The target is RNA pyrophosphohydrolase from Rhodospirillales.

Target sequence: MTLRETLAYRPNVGIVLFNGKGEIFMARRADLPGDIWQFPQGGIDEGEEPEQAVWREMKEEIGTNNAAMIGKRDGWFLYDLPDHLIGKALHGKYRGQKQQWFLFRFTGHDSDIKLDTFEEIEFTTWRWVPPEDILSGAYNLGFKKEVYERLLPDILAIYQAAPKA

Starting minibinder sequence: MKSEKEYIIEAIAMGLNKLGKLEEGLDENDSELLAIKAEPYVDDIEKVIDERLKTIKKISEELYEKYKKARGNLREFIYAVLNRL

Computed backbone of the complex, before any changes:
């Protein structure tokens, strides 16, 4: 049995936040040079349900919960660490992450978005990004490029099927 | 002016390049991917940078101090990145 086979996935939630124009919230990582952009995401705490976690993460990372949930991708979305990082990345405890992805329609004003209201600053800046621009090469997505390539078609299908505002 | 983290990434890229492990198309803007690639070679990268620091010191004391600091923080930076994947 390999070390990978002995390790669990780390439970996580992700946020896809749409504005009234159908653009998606993306933010630039504070912890890395190179202008690396991603969707907000974070771990599910012990004893916390995924839906509880996603509202907490939104408040912590974006600074507001002025949003309406419009959908959720069914099931756990899995991504694995590369083999050479097993036992080393994610504190050596996990083989990768499993995520539940939630879709929201933003109901506030852009001035409600605050990246600096909590102790750990996750992002230095943010943008509303047209969906077609996310995978175009216009944004450096870092390690998560392949994750978003698999995820985004499902997200957009759910968004297109959701009741219109 | 370059930040401390930018000097760390440049040092990583320099080390990978000297070791023949820098993939075509990766550059200093690919900071996360460079840290991922660097992990198996951290010890070797540190040695490469230590040797290069001797040459840098002869050329610029200011640049030497920046790369010496980057060298000292390189391992911690790599594993901080890896713990956020």
């Amino acid at each position: 049995m390999t070390l990978r086979e002995t390790l669990a996935y780390r439970p996580n939630v992700g946020i896809v936040l749409f504005n009234g124009k159908g653009e998606i919230f993306m933010a630039r990582r504070a912890d890395l040079p190179g202008d690396i952009w991603q969707f907000p995401q974070g771990g599910i705490d012990e004893g916390e349900e995924p839906e509880q976690a996603v509202w907490r993460e939104m408040k912590e990372e974006i600074g507001t919960n002025n949003a309406a949930m419009i959908g959720k991708r069914d099931g756990w979305f899995l991504y694995d660490l590369p083999d050479h990082l097993i036992g080393k990345a994610l504190h050596g405890k996990y083989r990768g992450q499993k995520q539940q992805w939630f879709l929201f329609r933003f109901t506030g004003h852009d001035s409600d978005i605050k990246l600096d209201t909590f102790e750990e600053i996750e992002f230095t800046t943010w943008r509303w990004v047209p969906p077609e621009d996310i995978l175009s090469g216009a944004y450096n997505l870092g390690f998560k490029k392949e994750v978003y390539e698999r995820l985004l078609p499902d997200i957009l299908a759910i968004y297109q099927a959701a009741p219109k505002a | 002016m370059k930040s401390e983290k930018e000097y760390i990434i440049e040092a990583i890229a320099m080390g990978l390049n000297k070791l023949g492990k820098l993939e075509e198309g990766l550059d200093e803007n690919d900071s996360e991917l460079l840290a991922i690639k660097a992990e198996p070679y951290v010890d070797d990268i540190e040695k490469v940078i230590d040797e290069r620091l001797k040459t840098i010191k002869k050329i610029s004391e200011e640049l030497y101090e920046k790369y010496k600091k980057a060298r000292g923080n390189l391992r911690e930076f790599i594993y901080a990145v890896l713990n956020r994947l």

All structures and outcomes below are predictions from a structural model, plausible but untested by experiment.

## Mutant 1: N83H

N83H is a far poorer predicted binder than the starting design, which remains the incumbent. Binder N83, on helix 4, hydrogen-bonds to the backbone of target loop residues L90 and H91 and rests against H91. With histidine, the binder cannot be placed reliably on the target. The larger ring probably cannot reproduce the hydrogen-bond geometry of the compact amide.

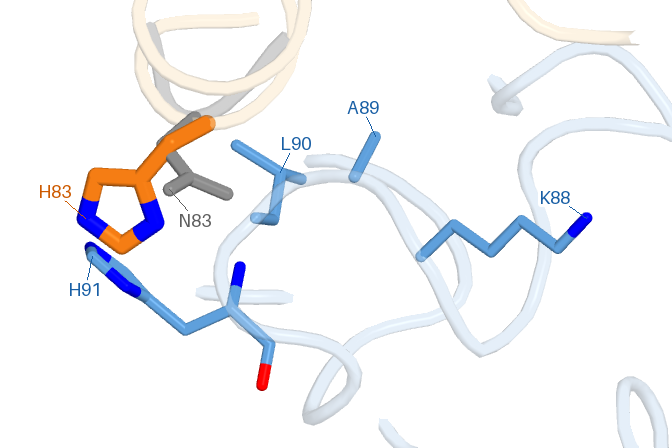
N83H overlaid on the incumbent's pose, with the old side chain gray, the new one orange, and target K88, A89, L90 and H91 blue. Only one of the repeated predictions is pictured each time, with dashes for its possible hydrogen bonds; the description keeps to bonds found in a majority of the models.

## Mutant 2: E32D

The change E32D gives a much poorer predicted binder. From helix 2, binder E32 forms a salt bridge with target R29, hydrogen-bonds to the backbone of target F143, and lies against target L32 and F143. Aspartate keeps the charge, yet no dependable binding mode emerges. Being one methylene shorter, it may be unable to reach both polar partners.

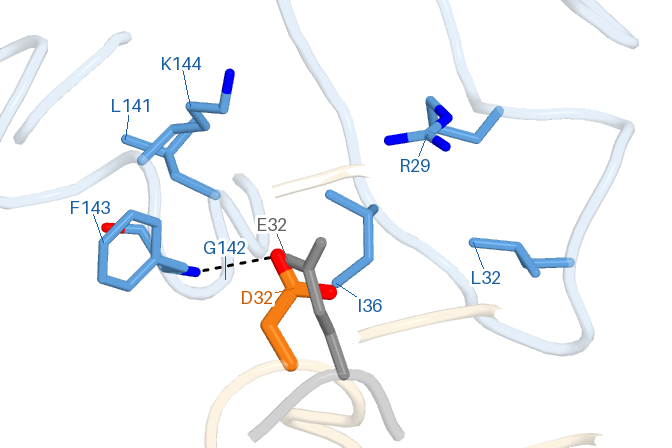
E32D among target R29, L32, I36 and F143.

## Mutant 3: F77S, L85R

Together, F77S and L85R make a far poorer predicted binder. Binder F77, on helix 4, only grazes target D31, L32 and P33. The binder's last residue, L85, nestles against target L81 and F143 while its backbone hydrogen-bonds to target Y79 and Q97. The mutant's placement is uncertain. A charged arginine seems ill suited to that hydrophobic patch, but losing the ring at binder position 77 may matter too.

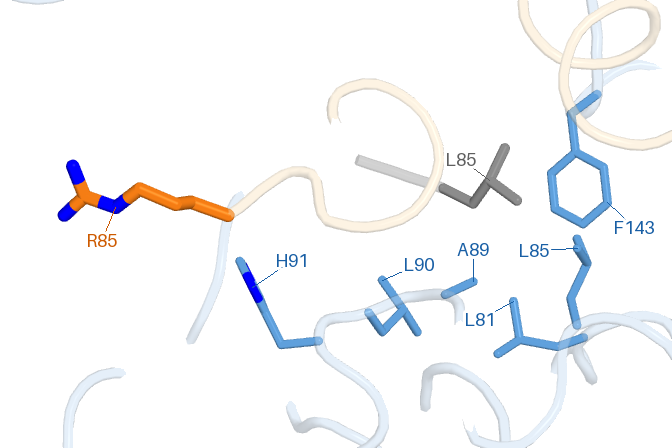
L85R superimposed on the incumbent's pose, near target L81, L85 and F143.

## Mutant 4: E32T, L33Q, E39Q

With E32T, L33Q and E39Q, the design is a much poorer predicted binder. All three lie on binder helix 2, where E32 pairs with target R29, L33 brushes target G142 and F143, and E39 touches target L85 and pairs with target K88. The model finds no convincing arrangement for this mutant. Removing the charges behind both salt bridges could contribute, though the changes cannot be judged separately.

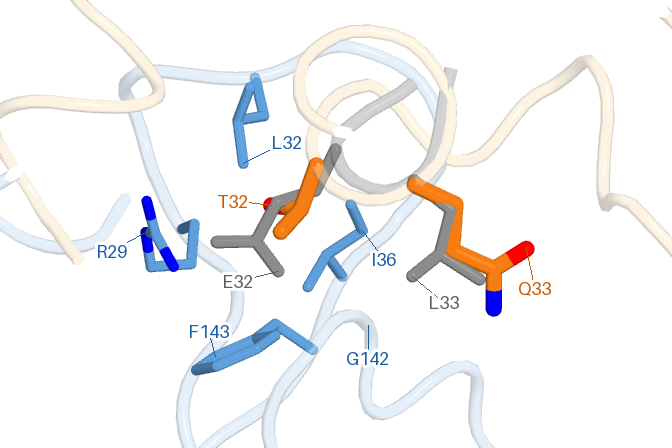
E32T and L33Q laid onto the incumbent's pose, beside target R29, L32, G142 and F143.

## Mutant 5: L82H

L82H yields a far poorer predicted binder. On helix 4, binder L82 sits against target L85 and A89 and shares a backbone-to-backbone hydrogen bond with target L90. The mutant has no well-defined position on the target. A polar, flat histidine is likely a poor match for these aliphatic neighbors, and a misfit could also disturb the backbone bond.

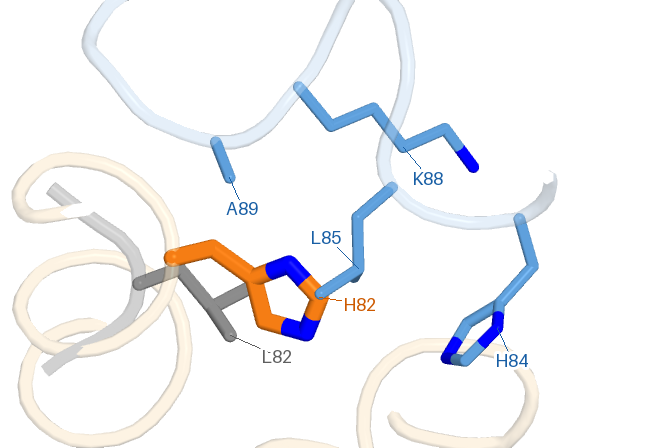
L82H overlaid on the incumbent's pose, with target H84, L85, K88 and A89.

## Mutant 6: E39V

E39V gives a better predicted binder and becomes the incumbent. On binder helix 2, valine keeps glutamate's packing against target L85 and K88 but gives up the salt bridge to K88. Elsewhere, binder V81 loses touch with target L32. The salt bridge is evidently dispensable, and a small hydrophobic group may better suit the target leucine and the hydrocarbon stem of the lysine.

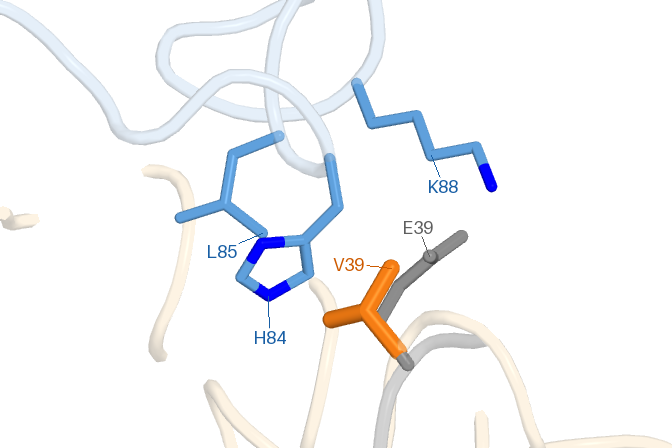
E39V beside target H84, L85 and K88.

## Mutant 7: E32K

Against the new incumbent, E32K is a much poorer predicted binder. The change removes the helix 2 carboxylate that engages target R29 and the backbone of target F143, and no reliable complex is predicted. Lysine would bring a positive charge toward the arginine, so repulsion is plausible. The aspartate result suggests that side-chain geometry matters here as well.

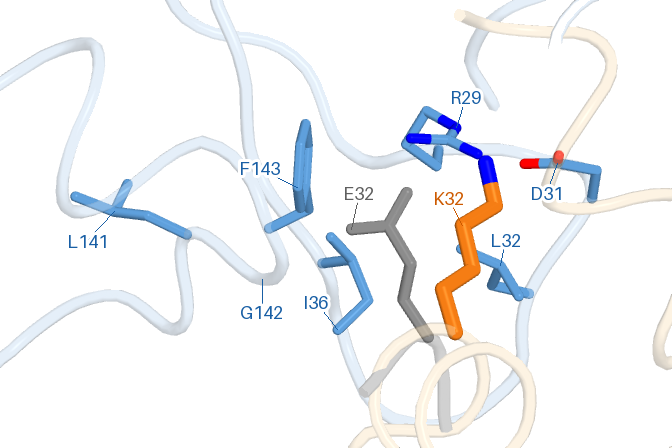
E32K superimposed on the incumbent's pose, among target R29, D31, L32 and F143.

## Mutant 8: E6V

E6V makes a poorer predicted binder. At this position on binder helix 1, glutamate and valine both lie against target P33. Across the interface, binder N83 loses a hydrogen bond to target H91. That loss may contribute, but the local contacts do not explain the result.

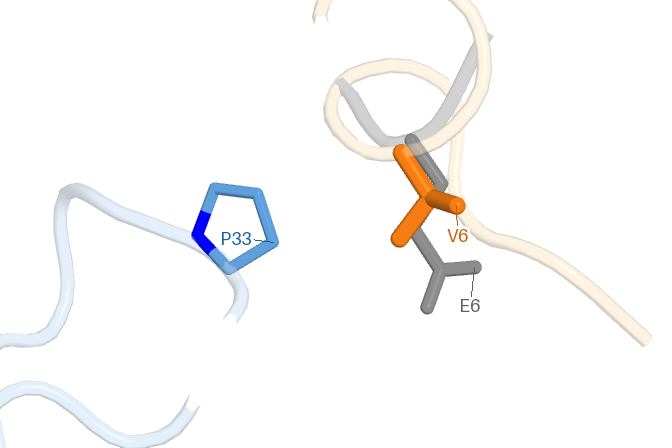
E6V next to target P33.

## Mutant 9: S31Y

The S31Y mutant is a far poorer predicted binder. Binder S31, on helix 2, touches target P33 and hydrogen-bonds to its backbone. Tyrosine spreads over target L32, P33, G34 and I36 but lacks that bond.

Other contacts shift too. Binder K5 gains a hydrogen bond to the backbone of target D31, and binder R84 pairs with target E122 while nearing the like-charged target R29. Binder E32, L33 and L85 lose their packing against target L32, G142 and L81, respectively. The bulky ring appears to trade a specific hydrogen bond for extra surface contact, unsettling the fit elsewhere.

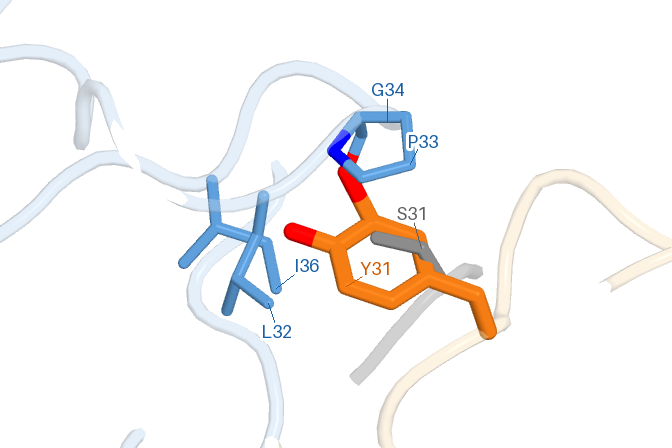
S31Y with target L32, P33, G34 and I36.

## Mutant 10: K5P, A35I, A80K

Combining K5P, A35I and A80K produces a better predicted binder, and all three are carried forward. On helix 1, binder P5 rests against target P33, as the lysine did. On helix 2, binder I35 lightly touches target L32, whereas alanine had no lasting contact. Binder position 80, on helix 4, has no persistent partner on the target in either form.

Binder F77 and V81 now settle against target L32, while binder L33 loses its packing with target G142. A fuller hydrophobic enclosure of target L32 may explain the gain, but no single change can be credited.

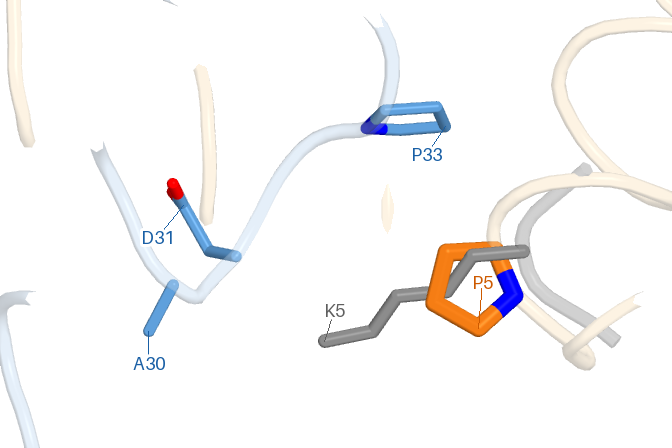
K5P near target A30, D31 and P33.

## Mutant 11: S31V

S31V leaves the design a much poorer predicted binder. Valine on binder helix 2 contacts target L32 and P33 but has no hydroxyl to bond with the P33 backbone. Valine and tyrosine both add packing and both lose this bond, which suggests that the site needs serine's small size and well-placed hydroxyl.

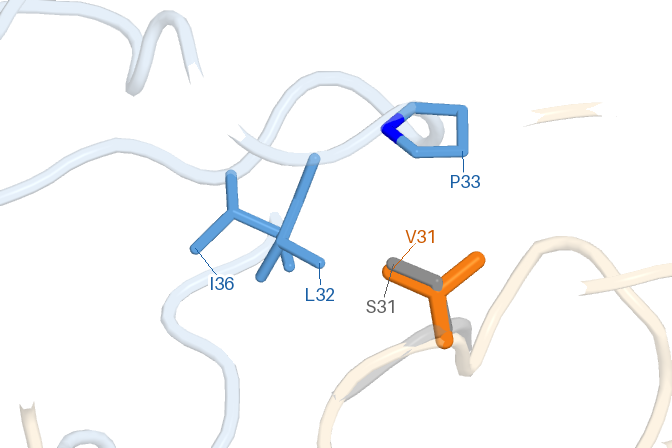
S31V beside target L32, P33 and I36.

## Mutant 12: E32P

A poorer predicted binder results from E32P. Near the start of binder helix 2, proline lies against target I36, G142 and F143, giving up the salt bridge to target R29, the hydrogen bond to target F143 and the contact with target L32. Binder V81 gains contact with target F143, and the backbones of binder R84 and L85 gain hydrogen bonds to target R29 and Q41, respectively. Binder L85 comes away from target L81.

The drop is smaller than those seen with aspartate or lysine on earlier incumbents. The new contacts may partly make up for glutamate's polar bonds.

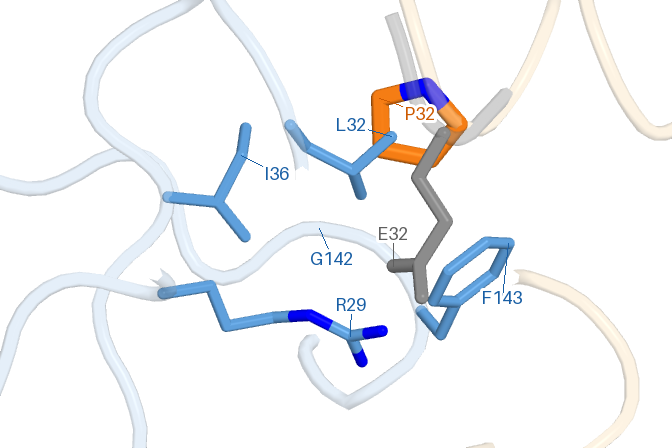
E32P among target R29, L32, I36, G142 and F143.

## Mutant 13: L33E, N83K

The pair L33E and N83K gives a far poorer predicted binder. On binder helix 2, glutamate loses the leucine's faint contact with target G142 and F143. On binder helix 4, lysine still leans on target H91 but loses the asparagine's hydrogen bonds to target L90 and H91. Those bonds are the likelier cause, in keeping with N83H, although L33E may share the blame.

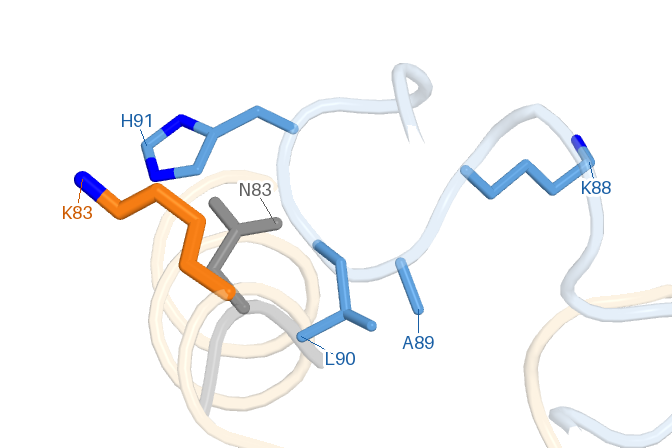
N83K with target K88, A89, L90 and H91.

## Mutant 14: E23P, L26M

With E23P and L26M, the mutant is a better predicted binder and replaces the incumbent. Both positions lie in a binder loop and make no sustained contact with the target before or after. Elsewhere, binder L33 regains its packing against target G142, and binder N83 adds packing against target L90. The effect is presumably indirect, perhaps through a stiffer or reshaped loop ahead of helix 2, and neither change is tested alone.

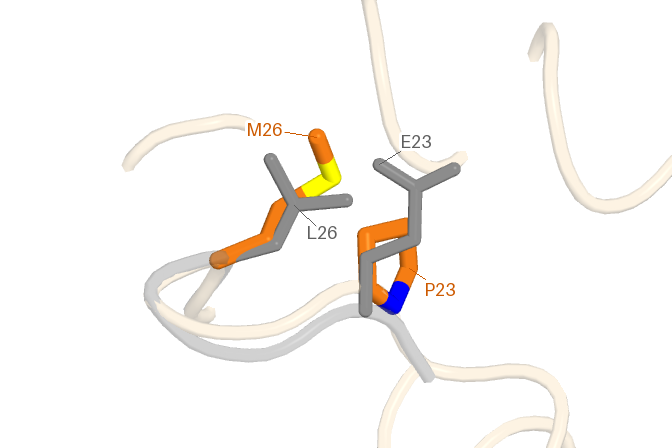
E23P and L26M, with no target residue near enough to be drawn.

## Mutant 15: E6P, F77R

E6P with F77R makes a much poorer predicted binder. On binder helix 1, proline only skims target P33, where glutamate lay against it. On binder helix 4, arginine loses the phenylalanine's packing against target L32 and just brushes target D31. Lost hydrophobic contact and a proline-distorted helix are both plausible causes, and this mutant cannot separate them.

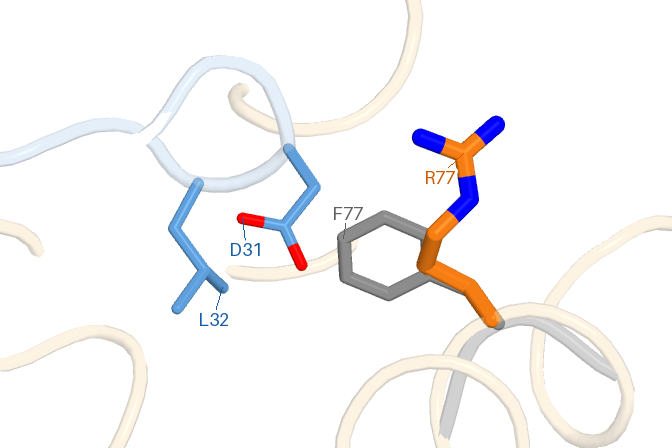
F77R near target D31 and L32.

## Final design

Mutant 14 is the best overall and a far better predicted binder than the start, with a confidently modelled interface. It carries K5P, E23P, L26M, A35I, E39V and A80K.

Final sequence: MKSEPEYIIEAIAMGLNKLGKLPEGMDENDSELLIIKAVPYVDDIEKVIDERLKTIKKISEELYEKYKKARGNLREFIYKVLNRL

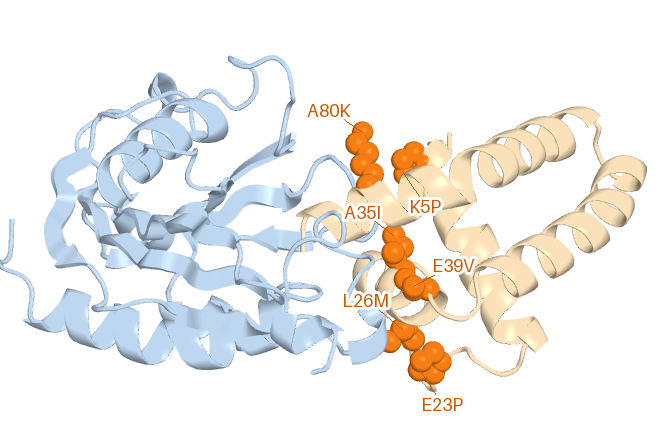
The final complex, with the target pale blue, the binder pale orange, and side chains that differ from the start as orange spheres.

## What this target wants from a binder

The predictions favor precisely sized polar side chains that reach the backbone of the target's loops. Binder S31 bonds to target P33, binder N83 to target L90 and H91, and binder E32 to target F143 while pairing with target R29. Every replacement tried at these positions gives a poorer predicted binder, even charge-conserving aspartate.

Around these anchors, the predictions favor hydrophobic side chains. Binder I36, V39 and L82 cover target L85, binder F77 and V81 meet target L32, and binder L85 lies against target L81 and F143. At binder position 39, valine is preferred to a salt-bridging glutamate. Changes outside the interface can also help, as binder P23 and M26 do together.

The predictions argue against enlarging binder S31, shortening binder E32 or reversing its charge, and placing histidine at binder position 82 or 83. Polar or charged residues at binder positions 33, 77 and 85 also look unfavorable, though that evidence comes only from combined changes.